Scientist: The target is UPF0212 protein ENP88_05795, from Archaeoglobi: MPDYIVAVQVGWIVKKVKSVEDAIRIAIAEAGKKLSPDLSFVRINVGTLDCPKCGSTFKSAFLVSKTALVGLVLEMKVFNAQSKEHAERIAKREIGKRMPNIAIEVLDVKEI

The starting binder is an antibody Fv: VH: EVQLVESGGGLVKPGGSLKLSCTASGFLVIGYEMSWVRQTPEKRLEWVAFISAGLGDTYYPDTVKGRFTISRDNAENTLYLQMSSLKSEDTAIYYCARRGIFFMSYWGLGTTLTVSS VL: DIQMTQSPSSLSASLGGRVTITCKASQDIESFLAWYQHKPGKGPRLLIHYAKHLSPGIPSRFSGSGSGRDYSFSISNLEPEDVATYYCLQDYDGYSFGAGTKLELK

Where do they meet?

Colleague: Every structure and binding outcome here is a prediction from modeled complexes, not a measurement. Numbering is sequential along each chain; binder residues are marked heavy or light, and the rest are the target's.

CDR-H1 lies against a target helix at Glu21, Ile24 and Arg25, and hydrogen-bonds to loop residue Val46. CDR-H3 and the light chain cover strands where nonpolar Ile5 and Ile112 sit among charged Arg43, Glu75, Lys77 and Lys110.

Scientist: In the first trial, should heavy Ile30→Leu + heavy Arg99→Tyr + light Phe32→Tyr bind worse than the start?

Colleague: Yes, far worse, by prediction. Originally, heavy Ile30 meets the helix, heavy Arg99 forms a salt bridge with Glu75, and light Phe32 contacts Ile5 and Lys77. Tyrosine cannot keep that bridge, but the variant has no reliable pose, and no single mutation can be blamed.

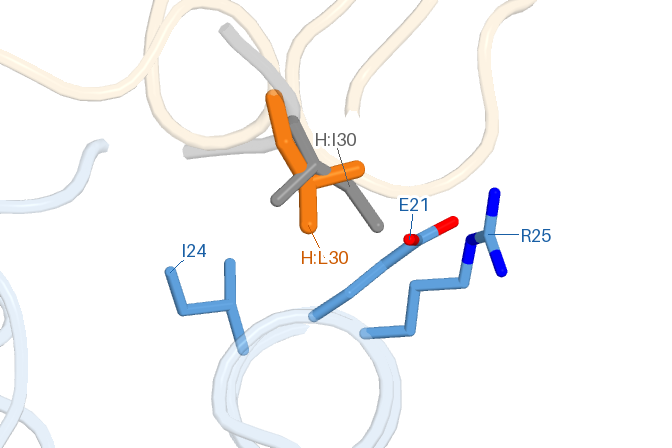
Heavy Ile30→Leu, with the old side chain gray, the new one orange, and target Glu21, Ile24 and Arg25 blue. The close-ups each come from a single predicted structure, whose polar contacts are dashed; some don't hold up in repeat predictions, and the text doesn't count them.

Scientist: Does heavy Ile30→Val + heavy Gly31→Glu + light Asp91→Ser leave binding intact?

Colleague: No, predicted binding is badly impaired. Heavy Gly31 originally bonds backbone to backbone with Val46, and light Asp91 in CDR-L3 pairs with Arg43. Crowding the former or neutralizing the latter could hurt, though the new contacts are uncertain.

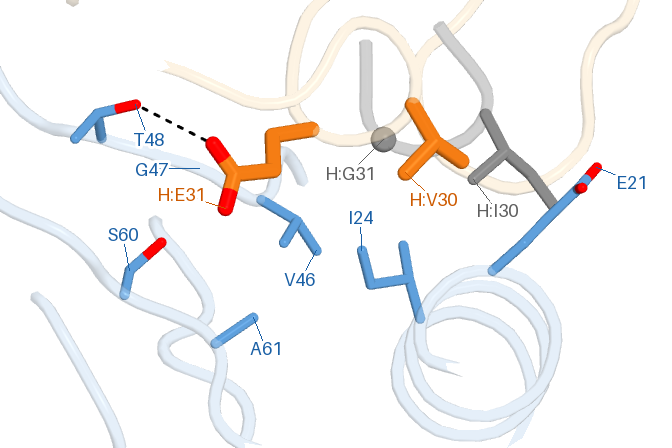
Heavy Gly31→Glu + heavy Ile30→Val near target Glu21, Ile24 and Val46.

Scientist: Is heavy Gly31→Ala alone something I'd regret ordering?

Colleague: Probably; modeled binding gets worse. The variant cannot be placed confidently, but I infer that the close backbone approach to Val46 suits glycine's size or flexibility.

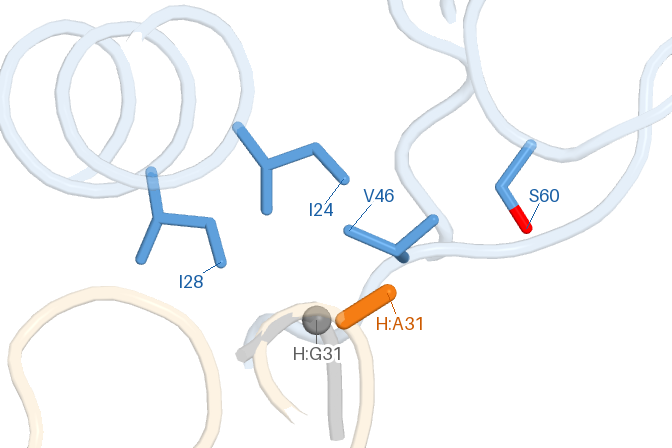
Heavy Gly31→Ala laid onto the earlier pose, near target Ile24, Ile28 and Val46.

Scientist: Is heavy Leu28→Gly + heavy Tyr32→Val + heavy Ala53→Val a gain or a loss?

Colleague: A predicted loss. In the parent sequence, heavy Leu28 rests on Ile24, heavy Tyr32 hydrogen-bonds to Val46, and heavy Ala53 in CDR-H2 grazes Ile28, Ile44 and Asn45. Trimming CDR-H1 or enlarging CDR-H2 might spoil the fit; no dependable pose shows which.

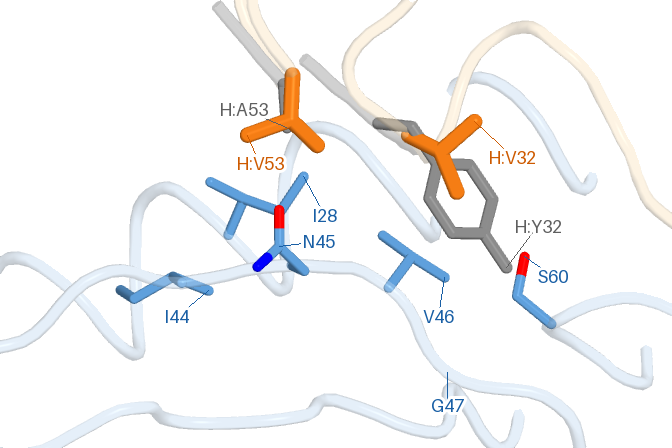
Heavy Tyr32→Val + heavy Ala53→Val near target Ile28, Ile44, Asn45 and Val46.

Scientist: Is heavy Ile30→Leu + light Phe32→Gly + light Tyr50→Arg harmful or helpful?

Colleague: Very harmful, the prediction says. Both light-chain rings cover Ile5, and light Tyr50 in CDR-L2 also meets Ile112. Removing them plausibly uncovers this nonpolar patch, although the pose is unresolved and the heavy mutation may contribute.

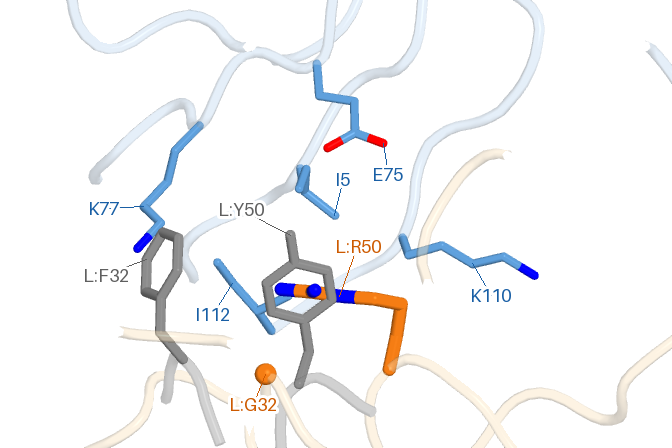
Light Tyr50→Arg + light Phe32→Gly near target Ile5, Lys77 and Ile112.

Scientist: Should light Tyr50→Asp bind worse than the parent sequence?

Colleague: Yes, it is expected to bind far worse. Its placement is uncertain, but a short, charged side chain seems a poor substitute for a ring against Ile5 and Ile112. The arginine trial also fits a preference for nonpolar surface here.

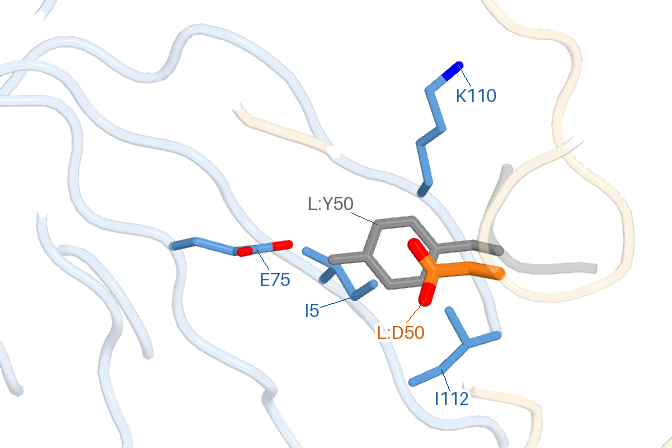
Light Tyr50→Asp near target Ile5, Glu75, Lys110 and Ile112.

Scientist: Does heavy Gly54→Gln leave binding intact?

Colleague: No, computed binding falls sharply. This CDR-H2 glycine only brushes Arg25 and Ile28, and the variant lacks a trustworthy pose, so contacts don't explain it. Perhaps the loop needs a backbone shape that glycine adopts easily.

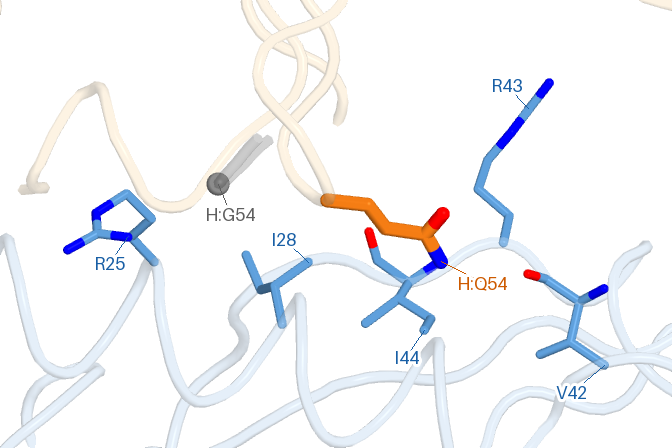
Heavy Gly54→Gln laid onto the earlier pose, near target Arg25, Ile28 and Ile44.

Scientist: Would I regret ordering heavy Arg99→Gln + light His49→Trp + light His53→Asp?

Colleague: Probably; predicted binding gets far worse. Heavy Arg99 sits near like-charged Arg43, but neutralizing it sacrifices the Glu75 salt bridge. Light His49 in the framework and light His53 in CDR-L2 both originally contact Lys110. With the new pose unsettled, any of these changes could be responsible.

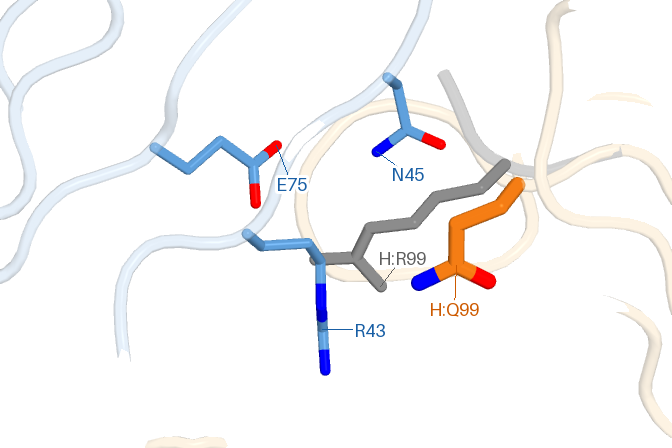
Heavy Arg99→Gln laid onto the earlier pose, near target Arg43, Asn45 and Glu75.

Scientist: Is heavy Tyr32→Asn a gain or a loss?

Colleague: A predicted gain, and it becomes the parent sequence. Tyrosine's packing and hydrogen bond with Val46 give way to faint contacts with Asn45, Val46, Thr48 and Leu49. Meanwhile, neighboring heavy Glu33 gains a salt bridge with Arg43. The smaller polar residue may let CDR-H1 settle more favorably, so a mutation's benefit can lie beyond its own contacts.

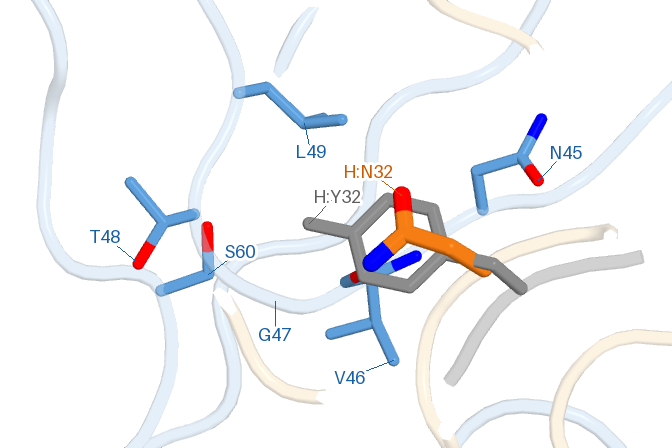
Heavy Tyr32→Asn near target Asn45, Val46, Thr48 and Leu49.

Scientist: Is heavy Gly54→Ser harmful or helpful?

Colleague: Very harmful, as modeled. Serine skims Ile28 and Ile44 instead of Arg25 and Ile28, and light Phe32 gains packing against Ile112. That hardly explains the loss, but together with the glutamine result it suggests a need for glycine itself.

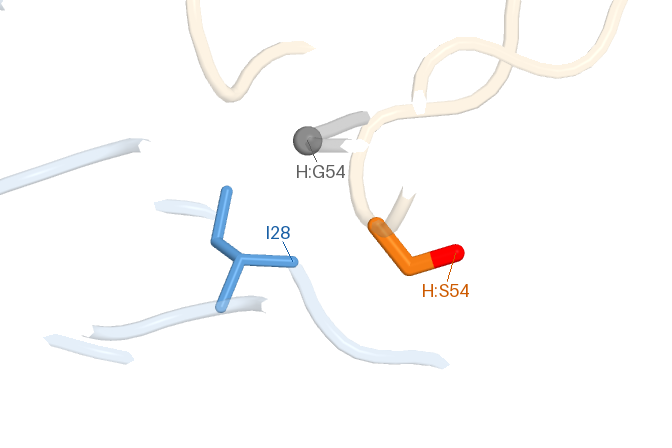
Heavy Gly54→Ser near target Ile28, with the old binder laid onto the new pose.

Scientist: Should heavy Gly26→Thr + heavy Phe27→His + light Phe32→Tyr bind worse than the parent sequence?

Colleague: Yes, worse, by prediction. In CDR-H1, heavy Thr26 grazes Thr57 rather than Thr48, and heavy His27 loosens phenylalanine's contact with Thr48. Light Tyr32 leans on Lys77 instead of brushing Ile5 and Ile112. More polar rings may fit less well, but their effects aren't separated.

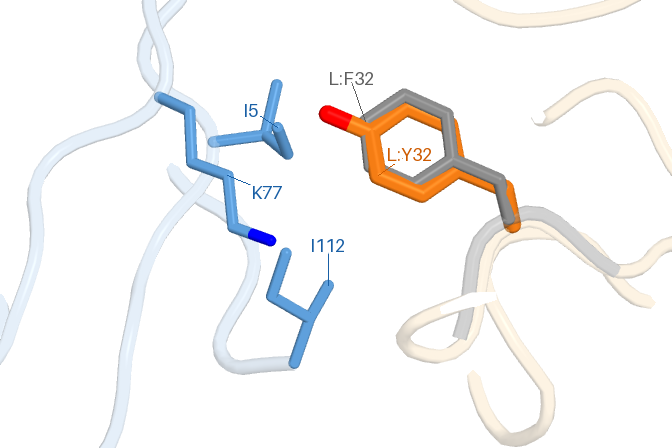
Light Phe32→Tyr near target Ile5, Lys77 and Ile112.

Scientist: Does heavy Tyr106→Arg + light Ser31→Trp + light Tyr50→Phe leave binding intact?

Colleague: Yes, and predicted binding improves greatly, making this the parent sequence. In CDR-H3, heavy Arg106 replaces tyrosine's hydrogen bond and packing at Asp50 with a salt bridge, while heavy Ile101 gains contact with Asn45. Light Trp31 in CDR-L1 meets Ile112 as serine does, but offers more nonpolar surface. Light Phe50 still covers Ile5, Lys110 and Ile112, suggesting the hydroxyl is dispensable. Charge pairing and burial could both help; the credit belongs to the set.

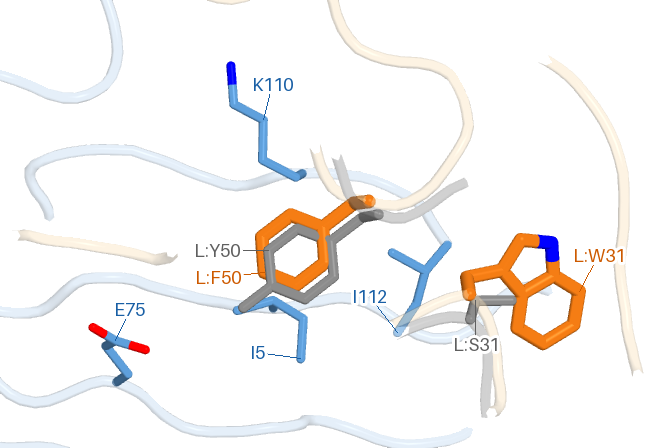
Light Tyr50→Phe + light Ser31→Trp near target Ile5, Lys110 and Ile112.

Scientist: Is heavy Ile30→Gln something I'd regret ordering?

Colleague: Probably; computed binding gets far worse. Isoleucine nestles against Glu21, Ile24 and Arg25, where even the charged residues offer nonpolar stems. A polar amide presumably suits that surface poorly, though no convincing pose emerges.

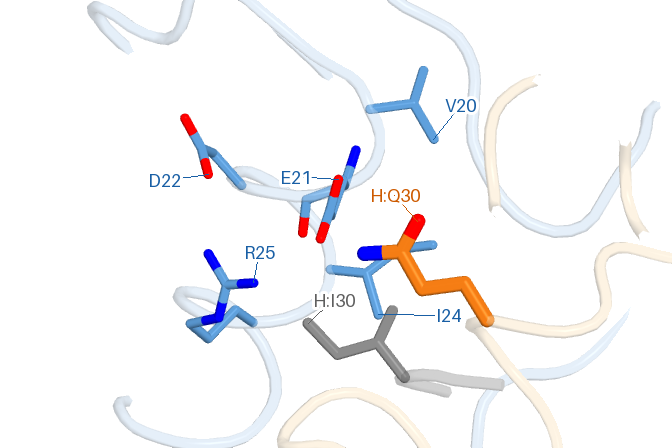
Heavy Ile30→Gln near target Glu21, Ile24 and Arg25.

Scientist: Is heavy Ile30→Val + heavy Phe102→Trp + light Trp31→Ile a gain or a loss?

Colleague: A large predicted loss. Heavy Val30 and light Ile31 keep their predecessors' partners. Heavy Trp102 in CDR-H3 loses Pro52 and the backbone hydrogen bond to Glu75, bonding to Asp108 instead. Elsewhere, heavy Phe27 gains packing against Thr48, but heavy Leu28 loses Val20 and Glu21, and heavy Ile101 loses Asn45. All the replacements are hydrophobic, so shape probably matters too.

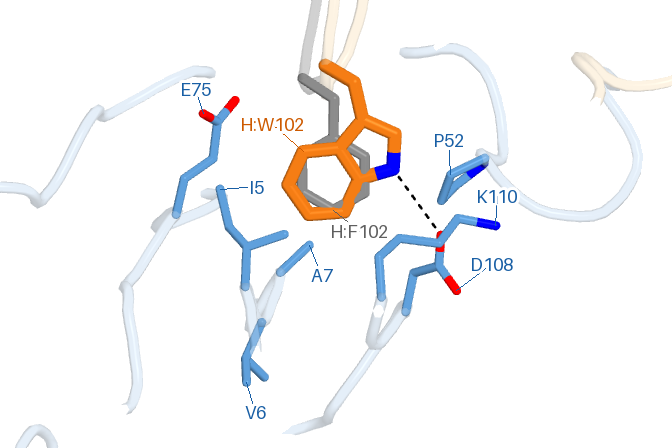
Heavy Phe102→Trp near target Ile5, Pro52, Glu75 and Asp108.

Scientist: Is heavy Gly26→His + heavy Phe27→Tyr + light Glu30→Leu harmful or helpful?

Colleague: Harmful, in the prediction. Both heavy positions originally just skim Thr48. Now heavy His26 bonds to it through the backbone, heavy Tyr27 hydrogen-bonds to Asp50, and heavy Asn74 reaches Glu21. However, the salt bridges from light Glu30 to Lys77 and heavy Arg98 to Asp50 disappear, as does heavy Leu28's packing against Val20 and Glu21. Those losses seem to outweigh the gains.

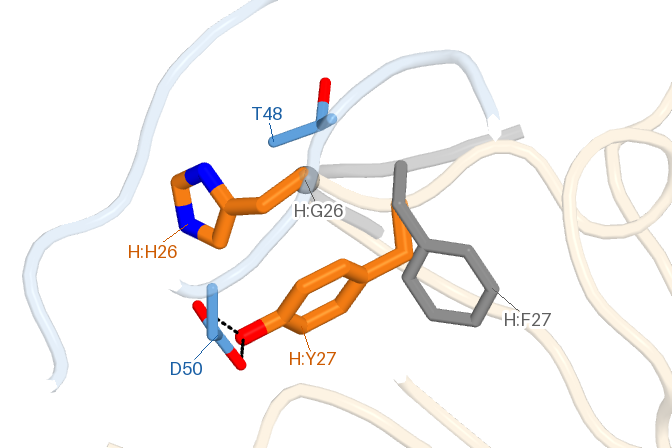
Heavy Phe27→Tyr + heavy Gly26→His near target Thr48 and Asp50.

Scientist: Should heavy Asn32→Tyr bind worse than the parent sequence?

Colleague: Yes, it is expected to bind far worse. Where asparagine makes only glancing contacts, tyrosine presses against Val46 and Leu49 and hydrogen-bonds to Thr48's backbone. Yet heavy Ile30 loses Glu21 and heavy Ile101 loses Leu49. The ring apparently makes its contacts at other residues' expense.

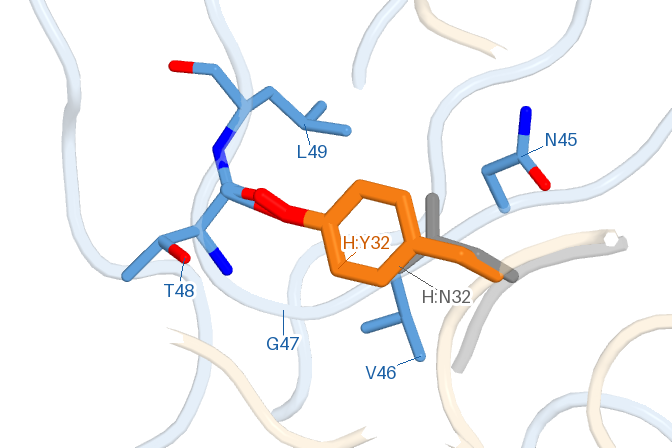
Heavy Asn32→Tyr near target Val46, Thr48 and Leu49.

Scientist: Which design comes out best overall?

Colleague: The one carrying heavy Tyr32→Asn + heavy Tyr106→Arg + light Ser31→Trp + light Tyr50→Phe. It has a confidently modeled interface and is predicted to bind far better than the start: VH: EVQLVESGGGLVKPGGSLKLSCTASGFLVIGNEMSWVRQTPEKRLEWVAFISAGLGDTYYPDTVKGRFTISRDNAENTLYLQMSSLKSEDTAIYYCARRGIFFMSRWGLGTTLTVSS VL: DIQMTQSPSSLSASLGGRVTITCKASQDIEWFLAWYQHKPGKGPRLLIHFAKHLSPGIPSRFSGSGSGRDYSFSISNLEPEDVATYYCLQDYDGYSFGAGTKLELK

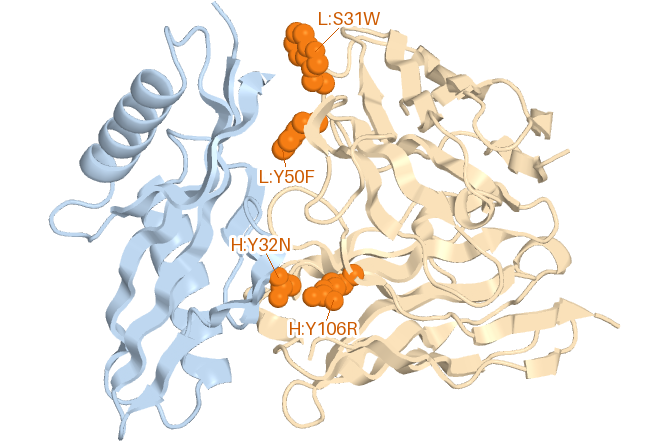
The whole final complex, with the target pale blue, the binder pale orange, and side chains that differ from the start as orange spheres.

Scientist: What does this target want from a binder?

Colleague: The predictions favor aromatic cover over the strands: heavy Phe102 across Ile5, Val6 and Ala7, with light Trp31, Phe32 and Phe50 around Ile5 and Ile112. Aliphatic heavy Leu28 and Ile30 hold the helix, and heavy Ile101 sits among Leu49, Pro52, Phe58 and Val73.

They also favor complementary charges: heavy Arg98 and Arg106 at Asp50, heavy Arg99 at Glu75, heavy Glu33 at Arg43, and light Glu30 at Lys77, although no trial isolates these bridges.

Single mutations give the clearest guidance. The predictions favor glycine at heavy 31 and 54, and asparagine over tyrosine at heavy 32. They disfavor polar glutamine at heavy 30, charged aspartate at light 50, and added bulk that makes local contacts while loosening the rest of the interface.